Side-chain edits in a minibinder against peptide deformylase

The target was peptide deformylase from a Patescibacteria bacterium.

Target sequence: MRQLIKLPNDLLRQKSKPVGVIDSAVKELAEEMIEFILQRQDVKIKPVGLSAIQLGEPVRMFAFVANPEAGRGVSIDTNIIINPELVYMKGTRRVTEACLSVPGKTFELKRAKIVKVRGLTLDGQLRSFRGRDFMAQVFQHEYDHLEGILVDQRSKEI

Starting 64-residue minibinder: GFVIKSERGYELYLAQVEWLIRNGAINPKDPSKSDNSDAKWAEYDRYLEERFGPDWEKIDPLKD

Predicted starting complex, target first:
Amino acid sequence: MRQLIKLPNDLLRQKSKPVGVIDSAVKELAEEMIEFILQRQDVKIKPVGLSAIQLGEPVRMFAFVANPEAGRGVSIDTNIIINPELVYMKGTRRVTEACLSVPGKTFELKRAKIVKVRGLTLDGQLRSFRGRDFMAQVFQHEYDHLEGILVDQRSKEI
Amino acid sequence: GFVIKSERGYELYLAQVEWLIRNGAINPKDPSKSDNSDAKWAEYDRYLEERFGPDWEKIDPLKD
Repeated sequence: MRQLIKLPNDLLRQKSKPVGVIDSAVKELAEEMIEFILQRQDVKIKPVGLSAIQLGEPVRMFAFVANPEAGRGVSIDTNIIINPELVYMKGTRRVTEACLSVPGKTFELKRAKIVKVRGLTLDGQLRSFRGRDFMAQVFQHEYDHLEGILVDQRSKEI
Repeated sequence: GFVIKSERGYELYLAQVEWLIRNGAINPKDPSKSDNSDAKWAEYDRYLEERFGPDWEKIDPLKD
């Protein structure tokens, strides 16, 4: 079972490498990422996004919660995006963010208001995901992790 | 690892995700050729305003 990587661990600043084959190891990692998120839904600090590098795996994959009420006995609609690309960005919002890997700190920064992400789902199909506001923040935040960029590099702590 | 600490912020996140799923923003292919995307976002804005009030955009994910 993988552990969450936190600053000052410099692994978090490493650029992640593309996934070549969606094999059993990739699928097991995806399940761990989803499980990590689901196990924390009843705490005050609720994760809604996670990148593989935060679990020590510098591969280009992130998870986000589409239906956090899904769980035991209910269909899970937590999405995994593999080899994501930010193919469209529009607008600007001033936002606040915090990150699991930068505990106890809050940041103010600018994010695109609307984004579109294109990437592979676990079944190997290429799909597009449009997000706005909080969803756009999540997509940009998790994409940055795959570039080795944390929120402290995009803003000043508040 | 994006987190939400605000109860109202989490409710807003869920409402936004629900709208995006219902309106096909997740899967399938990108219809980027559409000039009507602003009209669709007006419906999104109205939906959220009805649920959370006119200042819904000011709801903070980290503060109640």

All structures and effects on binding described here were computed predictions, not measurements.

The first variant combined Y13->H and Y44->Q. In the binder's first helix, Y13 had packed against target V48 and F134 and hydrogen-bonded to the V65 backbone. In the second helix, Y44 had rested on target R132 and D133, hydrogen-bonding to the latter. The variant was predicted to be a severely compromised binder. H13 touched V48 and M135 but lost F134 and the hydrogen bond, while Q44 only grazed R132. Both replacements probably lacked the tyrosines' reach and surface, although their separate costs were unknown.

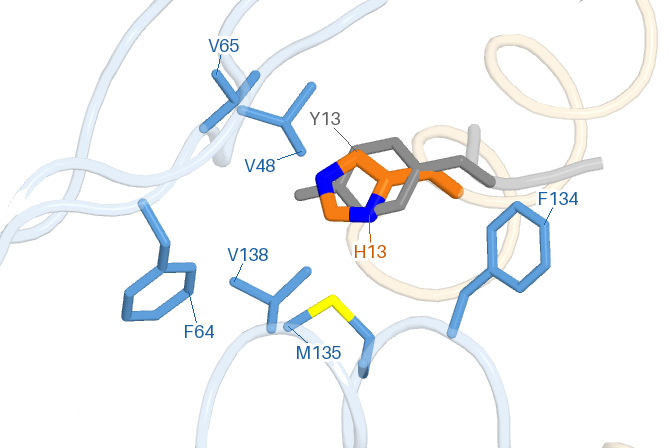
Y13->H near target V48, V65, F134 and M135, with the old side chain gray, the new one orange and target residues blue. Dashes in these pictures mark polar contacts in a single prediction; a bond that most other predictions lack is treated as absent in the text.

Again from the starting design, K5->P replaced a loop residue lying on target I45, and Y13->W enlarged the ring beside target V48 and F134. In this variant, the modelled association was weaker. P5 still met I45, and W13 kept the V65 hydrogen bond while adding F64, M135 and V138. However, binder F2, V3 and Q16 each lost a hydrogen bond. The bulkier ring or the rigid proline may have displaced neighboring segments.

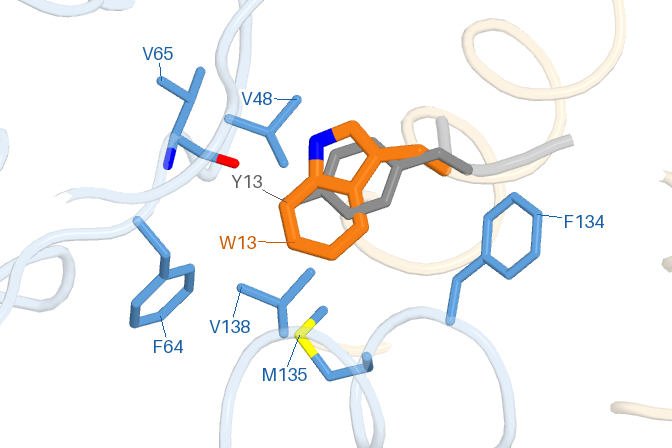
Y13->W among target V48, F64, F134, M135 and V138.

F2->I and I4->E altered the binder's N-terminal loop. F2 had nestled among target V48, E97, Q137, V138 and H141, while I4 had touched V48 and made a backbone hydrogen bond to K46. Following these edits, the binder was expected to bind far less tightly. No reliable bound arrangement emerged, so the cause remained uncertain. A branched side chain in place of the flat ring, or a charge beside nonpolar V48, could each have been responsible.

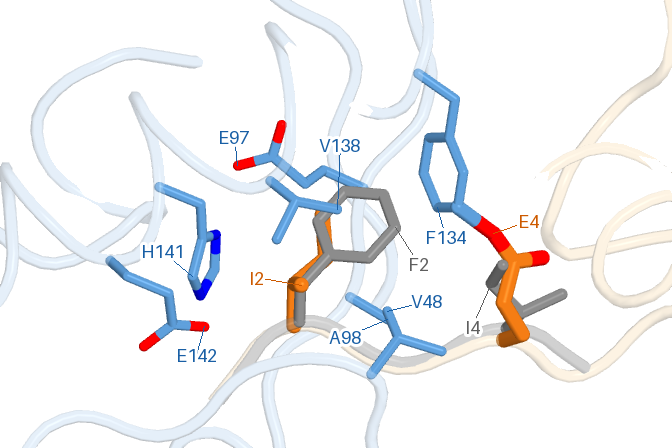
F2->I and I4->E with target V48, E97, V138 and H141.

S34->P and D35->P changed the loop between the binder's helices, where neither residue had made a persistent target contact. The variant behaved computationally as an improved binder and became the working design. P34 stayed clear of the target, P35 merely brushed target R130, and binder L14 lost contact with target P68. The contacts did not explain the gain, but proline restricts backbone motion and may have steadied the loop.

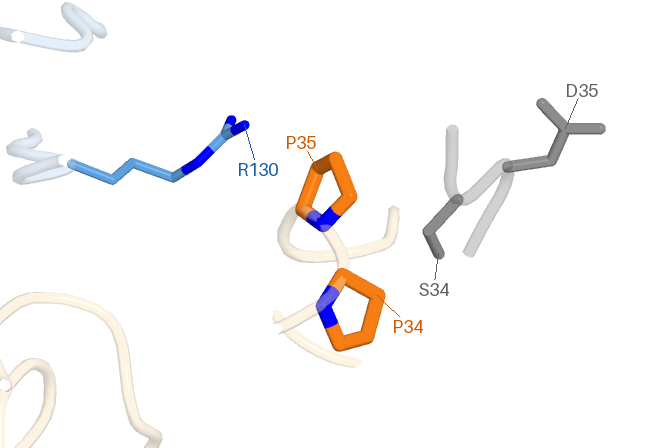
S34->P and D35->P near target R130, with the old binder superimposed on the new pose.

P28->S and K33->A lay in the same loop. The P28 backbone had hydrogen-bonded to target R127, whereas K33 had no stable partner. Predicted binding was stronger in this variant, and both edits were carried forward. S28 made a backbone hydrogen bond with that of target S128, A33 lightly touched R130, and binder N27 engaged R127. Serine has the backbone NH that proline lacks, which may have allowed pairing with the target strand. Removing a lysine near its arginines may also have helped.

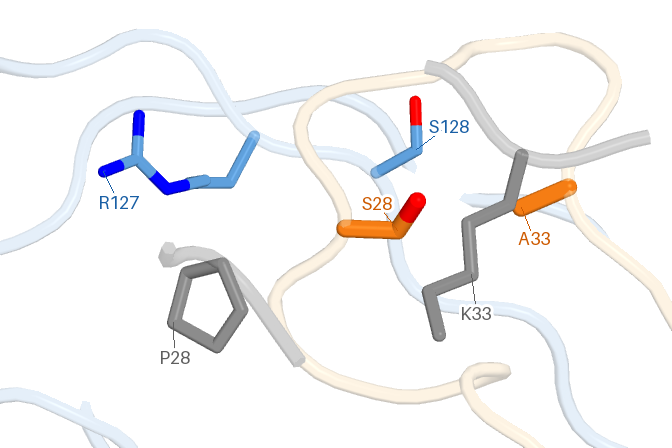
P28->S and K33->A with target R127 and S128, the old binder overlaid on the new pose.

S28->E and P31->D placed acids at loop positions whose backbones had hydrogen-bonded to target S128 and K116, respectively. After these edits, the binder was predicted to hold about as tightly as the working design, which was retained. Both hydrogen bonds persisted, and new salt bridges joined E28 to target R130 and D31 to R118, while binder I21 left target A66. Exposed ion pairs compete with water, which may explain the absence of a net gain.

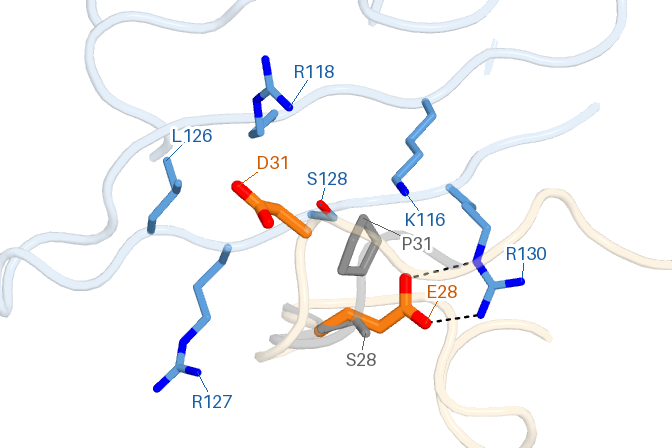
S28->E and P31->D beside target K116, R118, S128 and R130.

K5->E reversed the charge of the residue on target I45, and S32->D changed a loop residue with no lasting target contact. The variant was modelled as an improved binder and became the working design. E5 still lay on I45, while D32 formed salt bridges with target K116 and R130. Binder P31 and A33 also gained contacts with target S128. D32 plausibly secured the loop to this basic surface, and E5 may have suited nearby target K44, but neither edit was tested alone.

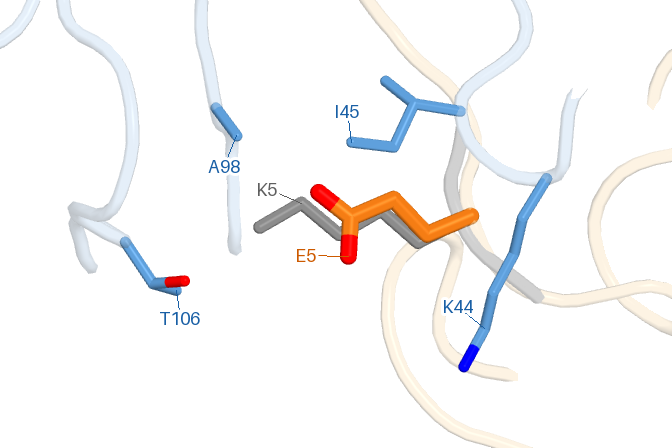
K5->E near target K44 and I45.

P35->H and N36->I replaced loop residues that had hydrogen-bonded to target R130, P35 through its backbone. The computed association in this variant was about as strong as in the working design, and the edits were not kept. H35 met target Y88, I36 leaned on R130, and the backbone of binder G24 gained a hydrogen bond to R130. The loop apparently exchanged one set of contacts for a comparable one.

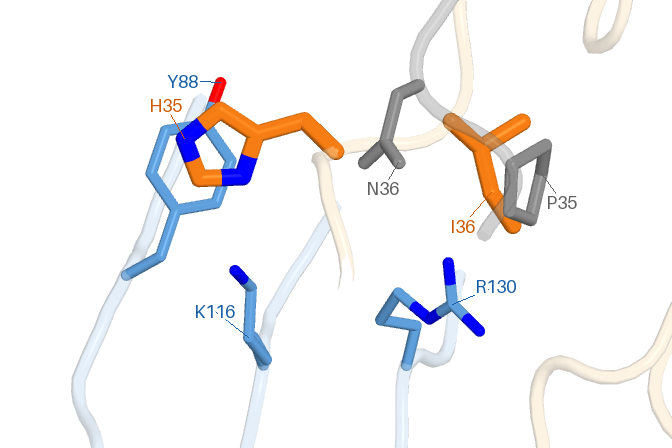
P35->H and N36->I with target Y88, K116 and R130, the old binder superimposed on the new pose.

N27->D was paired with P31->D. N27 had hydrogen-bonded to target R127 and the S128 backbone and touched F129, while the P31 backbone had bonded to K116 and S128. With these edits, the binder was expected to bind less tightly. D27 formed a salt bridge with R127, but D31 only skimmed K116 and R118, and binder A33 and N36 lost contacts. P31->D had been tolerated in the earlier pairing, so N27->D or crowding of negative charge around the recently added D32 may have unsettled the loop.

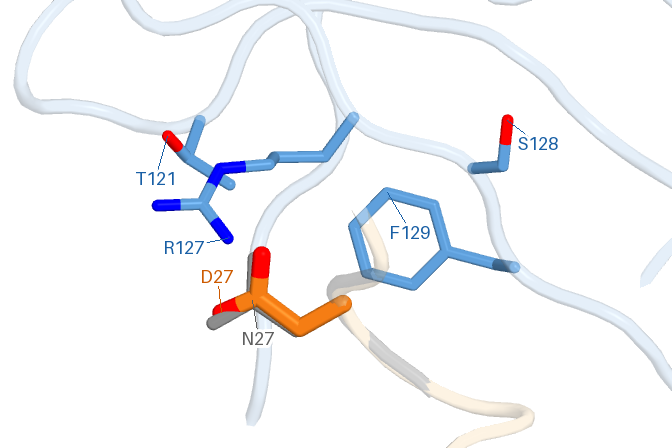
N27->D beside target R127, S128 and F129.

F2->Y added a hydroxyl to the ring lying between target V48 and H141. It came with E57->W in the C-terminal loop, where E57 had paired with target K113 but sat near the like charge of D133. The variant was predicted to be roughly equivalent to the working design and was set aside. Y2 preserved the phenylalanine's contacts and hydrogen-bonded to target Q137, while W57 barely reached R93. The pocket seemed to accept tyrosine, and losing both an attraction and a repulsion at position 57 may have cost little.

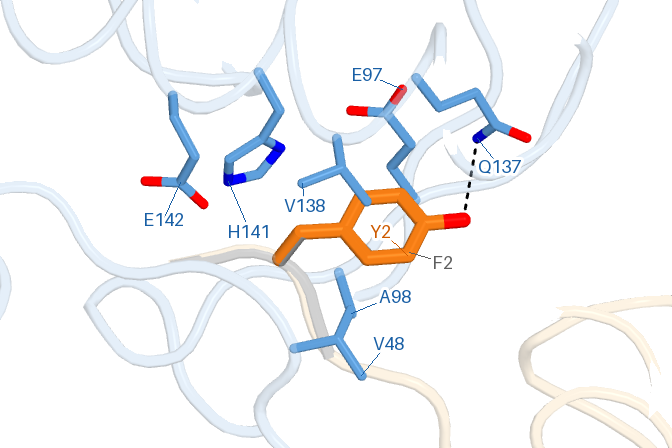
F2->Y among target V48, E97, Q137, V138 and H141.

E5->D shortened the acid on target I45, and Y10->F removed the hydroxyl from a first-helix residue resting on target K46 and V48. Modelled binding in this variant was essentially as strong as before, and the working design stood. D5 added a salt bridge with target K44, and F10 kept the tyrosine's packing. This suggested that the ring mattered more than the hydroxyl at position 10.

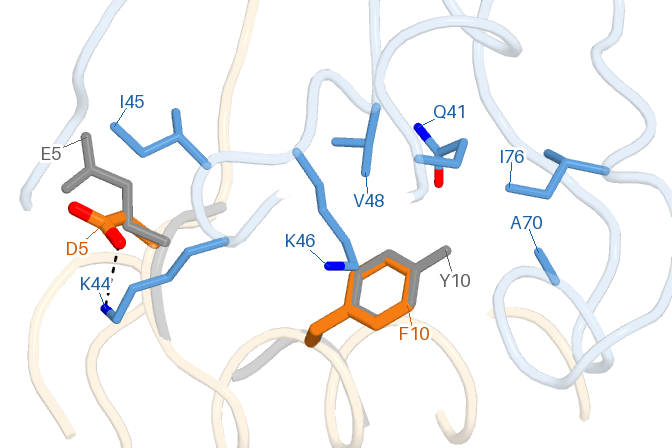
E5->D and Y10->F near target K44, I45, K46 and V48.

I4->D changed the loop residue against target V48, and I21->Y changed a first-helix residue against target A66 and P68. Following these edits, the binder was predicted to attach less tightly. D4 kept the backbone hydrogen bond to K46 but lost V48, Y21 scarcely touched A66, and binder D32 lost both salt bridges. As with I4->E, an acid probably suited V48 poorly, although the tyrosine could also have shifted the adjoining loop.

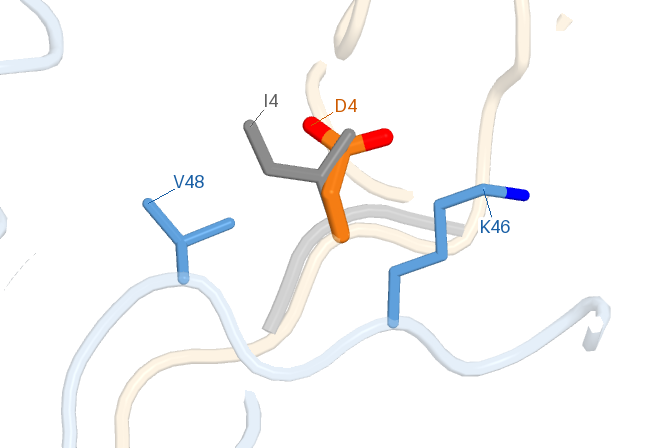
I4->D beside target K46 and V48.

G1->L was combined with P34->Y. The backbone of N-terminal G1 had hydrogen-bonded to target Q54, L100, H141, E142 and H145, whereas P34 had only brushed R130. The variant behaved in the prediction as a compromised binder. L1 packed against target L4, F36, P47, L50 and L100 but lost the bonds to H141 and E142. Y34 remained peripheral. The added side chain probably pushed the terminus out of its polar site, at a cost that the packing did not repay.

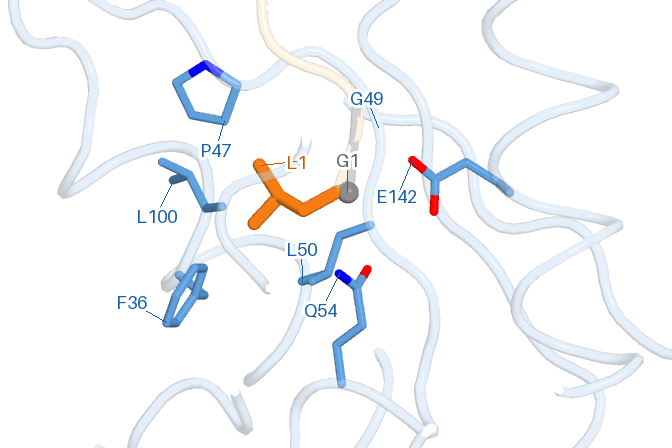
G1->L among target F36, P47, L50, L100 and E142.

G1->H placed a ring at the same hydrogen-bonded terminus, and K29->Y changed a loop residue lying on target R127. In this variant, the predicted association was much weaker. H1 occupied much the same space as the leucine and added a side-chain hydrogen bond to target Q54, but lost the backbone bonds to E142 and L100. Y29 still lay on R127. Both position 1 variants gave up E142, suggesting that glycine's small size let the terminus seat properly, though each carried a second edit.

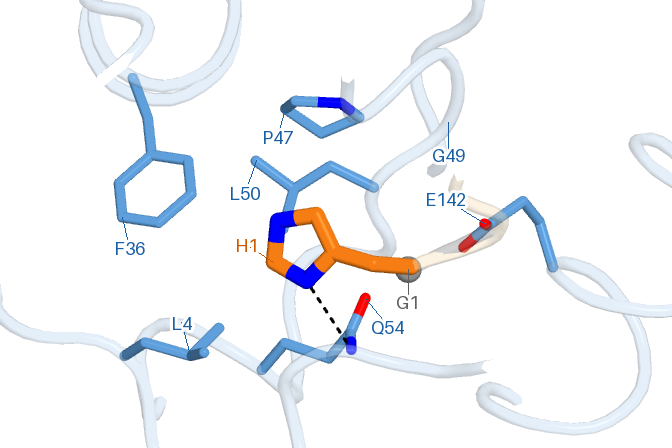
G1->H among target F36, P47, L50, Q54 and E142.

F2->H changed the ring packed against target V48, V138 and H141. It was accompanied by Q16->Y in the first helix, where Q16 had touched target F134 and hydrogen-bonded to its backbone. After these edits, the binder was expected to bind far less tightly. H2 kept the pocket contacts and hydrogen-bonded to Q137. Y16 lay on D133 and F134 without the hydrogen bond, and binder D32 lost its salt bridge to target K116. Burial of the more polar histidine, loss of the glutamine's bond, or both may have been costly.

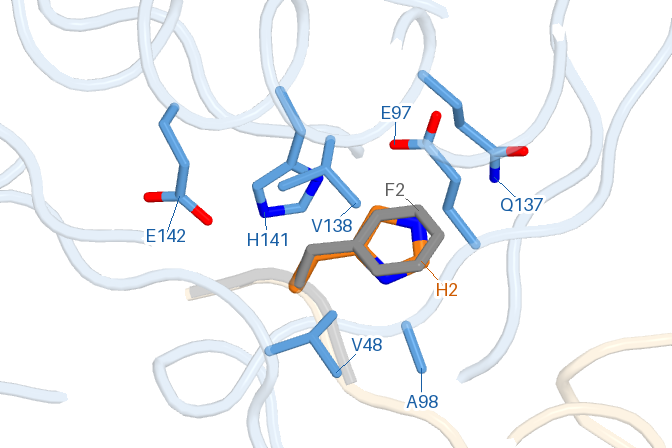
F2->H among target V48, Q137, V138 and H141.

F2->M put a flexible nonpolar chain into that pocket between target V48 and H141, and E18->I replaced a first-helix residue that had grazed target P68. The variant was computed to be about equivalent to the working design and was not adopted. M2 reproduced the phenylalanine's contacts, and I18 packed on P68. A ring therefore appeared dispensable at position 2, provided the side chain was long and largely nonpolar.

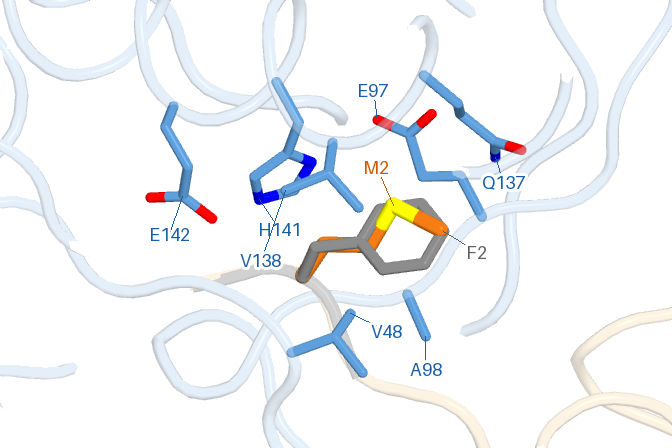
F2->M among target V48, E97, V138 and H141.

The best design overall carried K5->E, P28->S, S32->D, K33->A, S34->P and D35->P. It had a confidently modelled interface and was predicted to bind far better than the starting design.

Final sequence: GFVIESERGYELYLAQVEWLIRNGAINSKDPDAPPNSDAKWAEYDRYLEERFGPDWEKIDPLKD

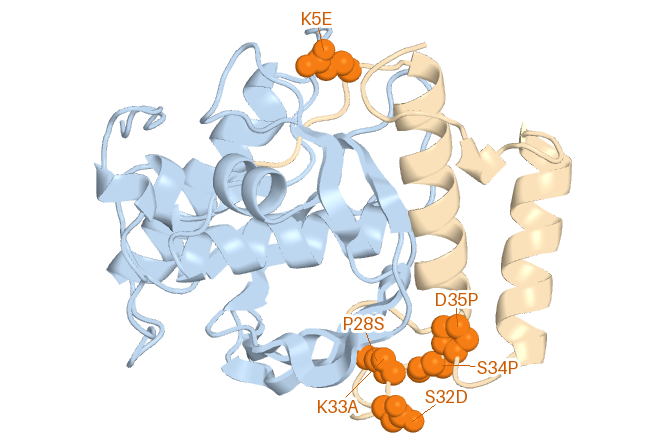
The final complex, with the target pale blue, the binder pale orange and side chains differing from the start as orange spheres.

Because edits came in pairs, the preferences at single positions were inferences. At the binder's N-terminus, the predictions favored glycine at position 1, with its backbone bonded to target E142 and neighboring residues. They favored phenylalanine, tyrosine or methionine at position 2, and nonpolar I4 against target V48. Along the helices, they favored an aromatic ring at position 10 and retention of Y13, Q16 and Y44 against the target surface around V48, D133 and F134.

The predicted gains all involved the loop facing target K116 and R127 to R130. There the favored combination was neutral N27, a backbone at position 28 able to pair with target S128, an acid at 32, alanine at 33 and prolines at 34 and 35. An acid was also accommodated at position 5. The predictions argued against bulk at position 1, isoleucine or histidine at 2, acids at 4, replacing Y13 with histidine or tryptophan, and crowding further acids around D32. Added contacts brought no predicted benefit when existing backbone hydrogen bonds at the N-terminus were lost.